Q: The target is a DUF2218 domain-containing protein from Pseudomonadales: MLKAIANVETASPSINMKKLLRHFSHKIEVQFDDHIGSASFPFGDAYLEAGESVLAIHVKADDEESMTRLQAVIADHLVRFASKETLTIQWESVTP

The starting design is an 82-residue minibinder: QKISKETKKILKIIKIIVEEIEDKIIELFEEKKKKKVEELKKKGASAAEIINAAFAPPSDGELPIYNIFGDMLYFLEKLISQ

How does it sit?

A: The binder's first helix runs past target R22, H26 and K27, offering mostly acidic side chains. On its second helix, F55 settles among target F24, I28, F41, F43 and their neighbors. The following loop crosses target H77 and R80, and the third helix meets target K19 and F81. All structures and binding changes here come from a model that assesses predicted interfaces, not from measurement.

Q: The first trial mutates the binder with E19D and D71E. What happens?

A: E19 rests against target R22 and forms a salt bridge with it, while D71 pairs with target K84. The variant is a poorer predicted binder than the start. Both salt bridges survive and E71 adds packing on K84, but the shorter D19 no longer packs on R22. That may be the cost, though the mutations are not separated.

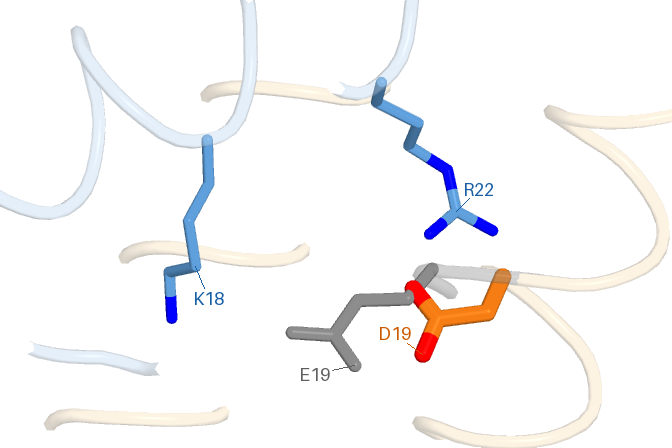
E19D near target K18 and R22, with the old side chain gray, the new one orange and target residues blue. The close-ups each come from a single predicted structure, whose polar contacts are dashed; the text counts only contacts that most of the models share.

Q: What about E19K with L63N?

A: E19 pairs with target R22, and L63 lies against target R80 and F81. Predicted affinity is about unchanged. The new lysine brings like charge near R22, while N63 leaves F81 but hydrogen-bonds to R80's backbone. Gains elsewhere, including a salt bridge from binder D71 to target K19, may offset the losses.

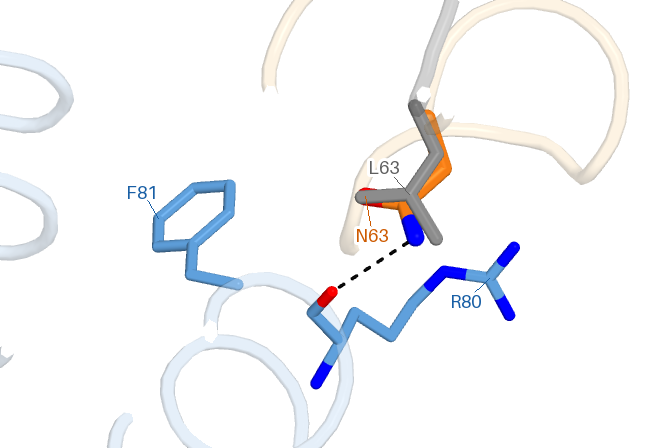
L63N beside target R80 and F81.

Q: And E22R with A56V?

A: Binder E22 packs and pairs with target R22, and A56's backbone hydrogen-bonds to target H77. This variant scores below the start, which remains the running best. The new arginine faces a like charge, binder E19 loses its salt bridge to target R22, and V56 only grazes H77. Repulsion or the lost hydrogen bond could be responsible.

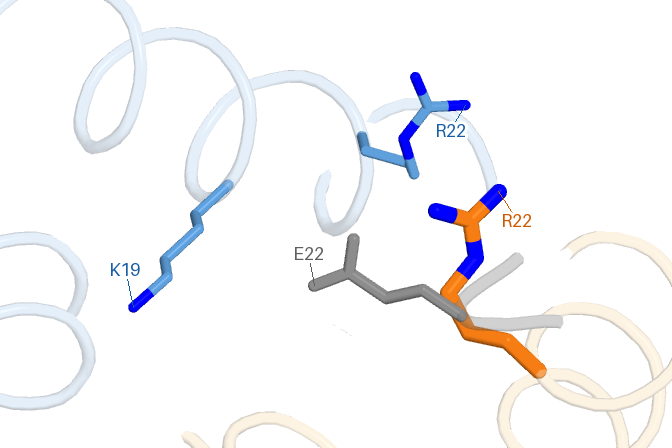
E22R near target K19 and R22.

Q: How do K15R and A54L fare?

A: K15 sits near the similarly charged target K18, and A54 bonds through its backbone to target K27. The design scores level with the running best. R15 is still positive and L54 keeps the backbone bond, so the chemistry facing the target changes little.

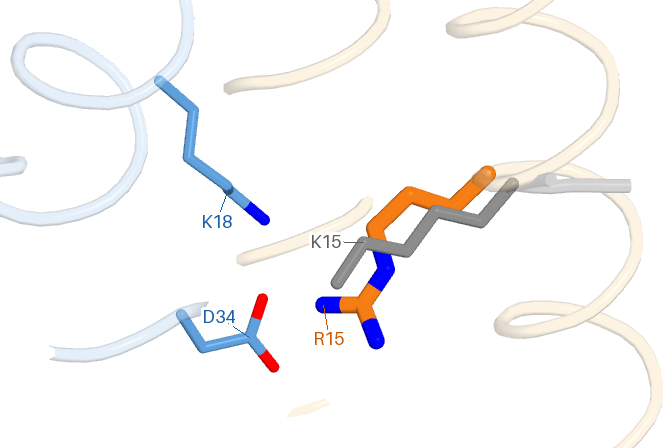
K15R near target K18 and D34.

Q: What does I26T do?

A: I26 lies against target R22, H23 and H26. Predicted affinity rises, and this becomes the running best. T26 touches only H26, so added contacts cannot explain the gain. A smaller, more polar side chain may simply suit this polar patch better than isoleucine.

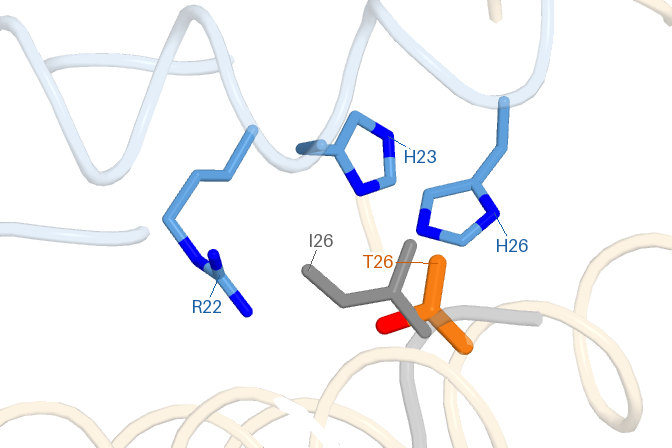
I26T beside target R22, H23 and H26.

Q: With T26 in place, what about D23N?

A: D23 rests on target R22 and H26. The variant is predicted to bind worse. N23 keeps touching R22 but leaves H26. Asparagine is nearly the same size as aspartate, so losing negative charge beside a basic surface is a plausible cause.

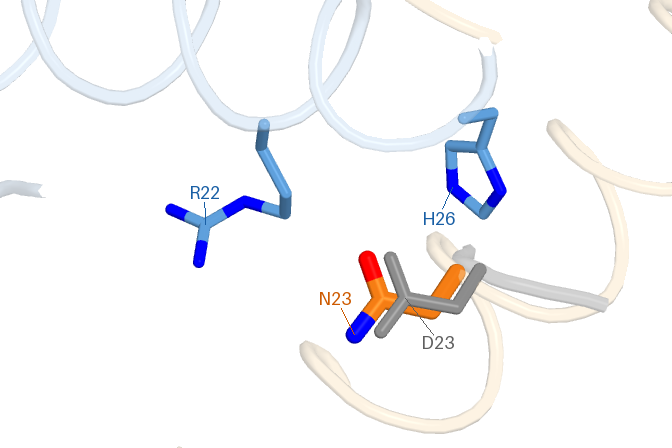
D23N beside target R22 and H26.

Q: What comes of Y66L with G70L?

A: Y66 leans on target F81, while G70, with no side chain, hardly reaches target K19. This is a far better predicted binder, and both mutations carry forward. L66 stays on F81, and L70 now packs against target K19, R22 and F81. Binder N67 also gains contacts with K19 and F81.

Leucine probably fills a gap between the aromatic ring and the greasy stems of the basic residues, and it favors a helix more than glycine does. Still, the credit belongs to the pair.

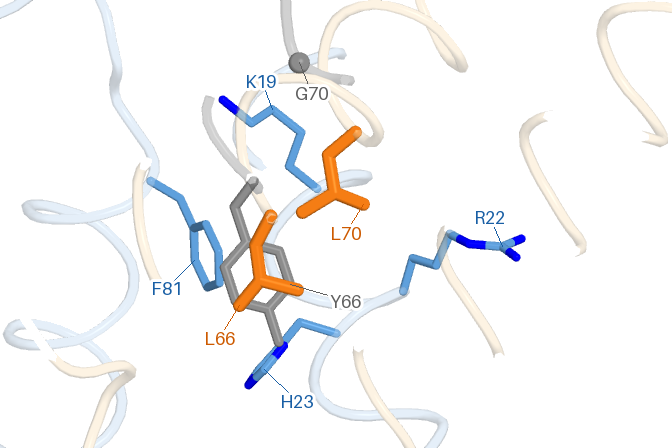
G70L and Y66L among target K19, R22, H23 and F81.

Q: How about P57A with L70R?

A: P57 sits against target D76, H77 and R80, and L70 against target K19, R22 and F81. Predicted affinity falls sharply. A57 retains only H77. R70 hydrogen-bonds to target H23 but gives up R22, and binder L66 and N67 lose touch with F81. A positive charge in this basic patch, a loop without its stiffening proline, or both may be at fault.

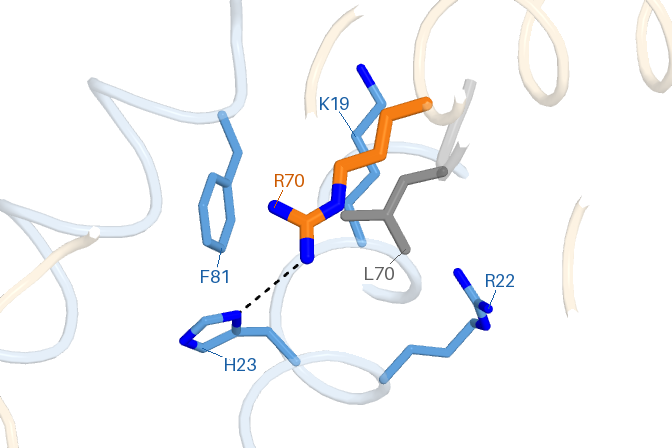
L70R among target K19, R22, H23 and F81.

Q: What happens with E30L alone?

A: E30 packs on target K27 and forms a salt bridge with it. The variant scores below the running best. L30 touches both target H26 and K27 but cannot pair with a charge, suggesting that the salt bridge is worth more here than extra hydrophobic contact.

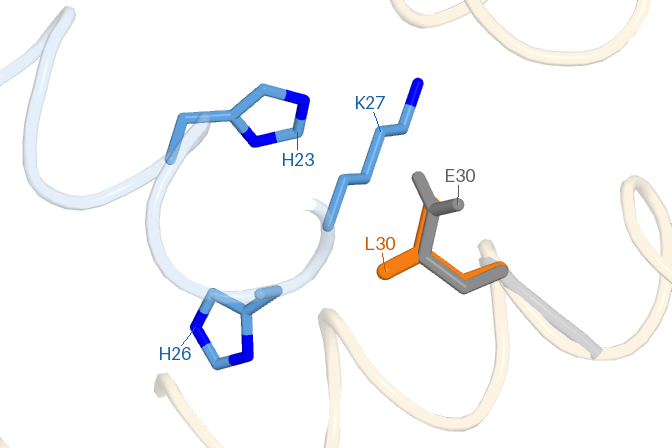
E30L near target H23, H26 and K27.

Q: And I51L with L70V?

A: I51 touches target F43 and R69, and L70 spans target K19, R22 and F81. This design is predicted to bind far worse. L51 keeps the same partners, whereas V70 reaches only K19, and binder L66 and N67 again come away from F81. Valine's shorter reach looks the likelier cause, although I51L may contribute.

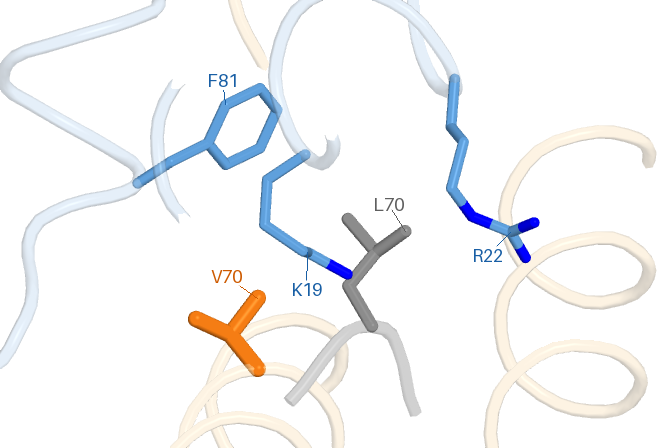
L70V near target K19, R22 and F81.

Q: What of T26S with F55W?

A: T26 touches target H26, and F55 nestles among target K27, I28, F41, P42, F43 and V73. The result scores above the running best and replaces it. S26 stays on H26, and binder E22 gains a hydrogen bond to that histidine. W55 keeps the phenylalanine's partners and also reaches target F24. The larger ring may fill this hydrophobic pocket more fully, but serine could share the credit.

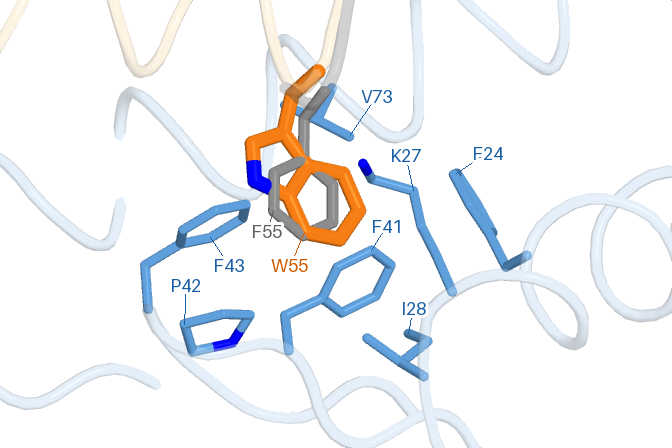
F55W among target F24, K27, I28, F41, P42, F43 and V73.

Q: From that design, what do S26M and L63D give?

A: S26 touches target H26, and L63 covers target R80 and F81. They give a poorer predicted binder. M26 extends to target H23, and D63 forms a salt bridge with R80 but leaves F81, as does binder P58. Renewed bulk at 26 would fit the isoleucine result. Charge near F81 might also hurt, since neutral N63 lost that contact in a pair with no net penalty.

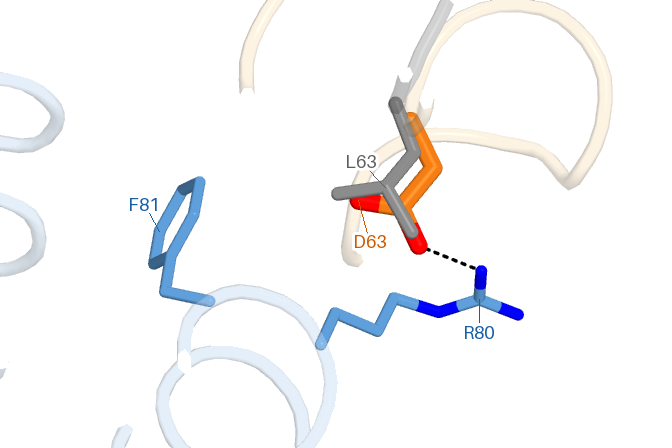
L63D beside target R80 and F81.

Q: How does E30I with E77F turn out?

A: E30 pairs with target K27, and E77 pairs with target K18 while lying near the acidic target D34. Predicted affinity falls steeply. The binder shifts position, I30 touches target H26 instead of K27, and F77 finds no lasting partner. Removing both salt bridges probably loosens the polar anchoring, though their shares are unknown.

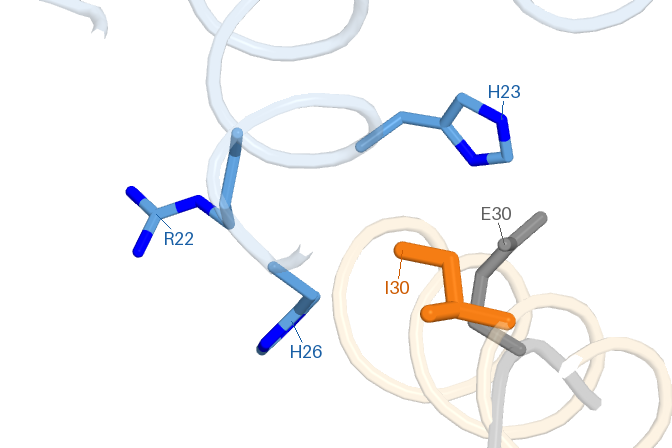
E30I near target R22, H23 and H26, with the old binder laid onto the new pose.

Q: What about D60P with S81A?

A: D60 forms a salt bridge with target R80, while binder S81 has no regular contact with the target. The design is predicted to bind about as well as the running best. Neither new residue engages the target, and binder P58 and S59 lose their backbone bonds to R80. The contacts do not explain why this costs so little.

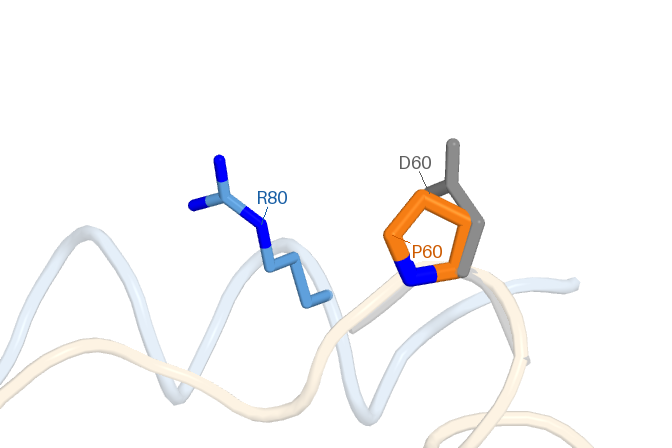
D60P near target R80.

Q: And D60P by itself?

A: The mutation again replaces the aspartate paired with target R80. Predicted affinity holds steady. The same salt bridge and backbone bonds disappear, so S81A was apparently not masking a penalty. Perhaps proline's rigidity compensates, or these polar links add little.

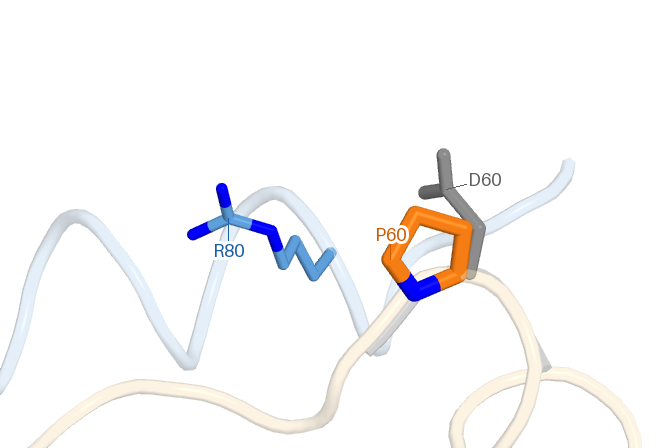
D60P, as a single mutation, near target R80.

Q: What does N52D do?

A: N52 only brushes target R69. The variant scores about even with the running best. D52 does form a salt bridge with R69, but the attraction may be offset by the cost of drawing both charges away from water.

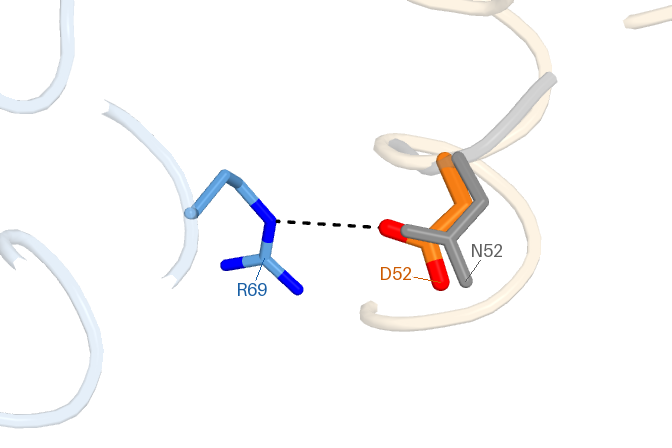
N52D beside target R69.

Q: And I14E with G61D?

A: Neither I14 nor G61 has a consistent contact with the target. Predicted binding is essentially the same. E14 and D61 find no partners either, so the added negative charge seems too remote to matter.

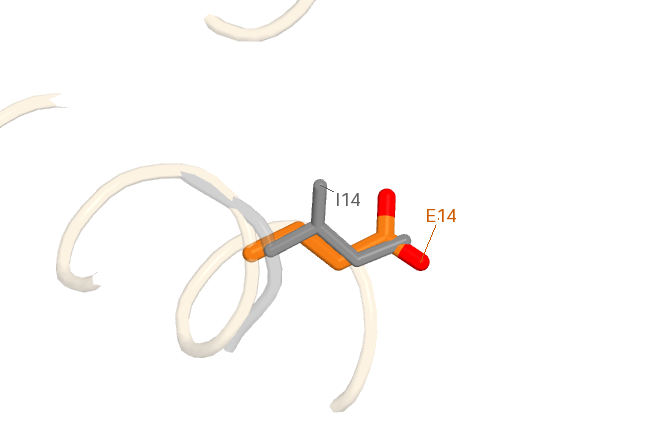
I14E, with no target residue close enough to be drawn.

Q: Which design comes out best overall?

A: The one from the T26S and F55W trial. It differs from the start by I26S, F55W, Y66L and G70L, and is a far better predicted binder, with a confidently modelled interface.

Its sequence is: QKISKETKKILKIIKIIVEEIEDKISELFEEKKKKKVEELKKKGASAAEIINAAWAPPSDGELPILNIFLDMLYFLEKLISQ

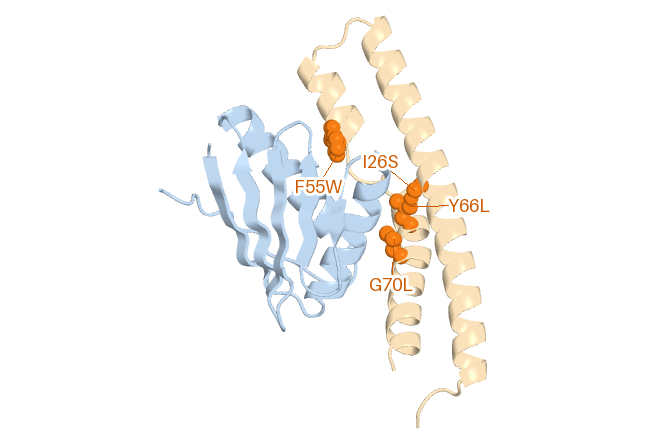
The final complex, with the target pale blue, the binder pale orange and the side chains that differ from the start as orange spheres.

Q: So what does this target want from a binder?

A: The predictions favor well-fitted hydrophobic side chains at two sites. One is a large aromatic at binder position 55, in the pocket formed by target F24, I28, F41, P42, F43 and V73. The other is leucine at 70, with leucine at 66 alongside, against target F81 and the stems of K19 and R22. The best design also keeps P57 and L63 around target R80. These preferences come from paired mutations, so individual shares remain uncertain.

Single mutations favor a small polar residue at 26, facing target H26, and acids at 23 and 30, facing target R22 and K27. Glutamates at 22 and 77 also look worth keeping, on less direct evidence.

The predictions argue against bulk at 26, valine or arginine at 70, and hydrophobic replacements for E30. They do not reward every salt bridge: adding one at 52 or removing one at 60 makes little difference, as does adding charge away from the interface.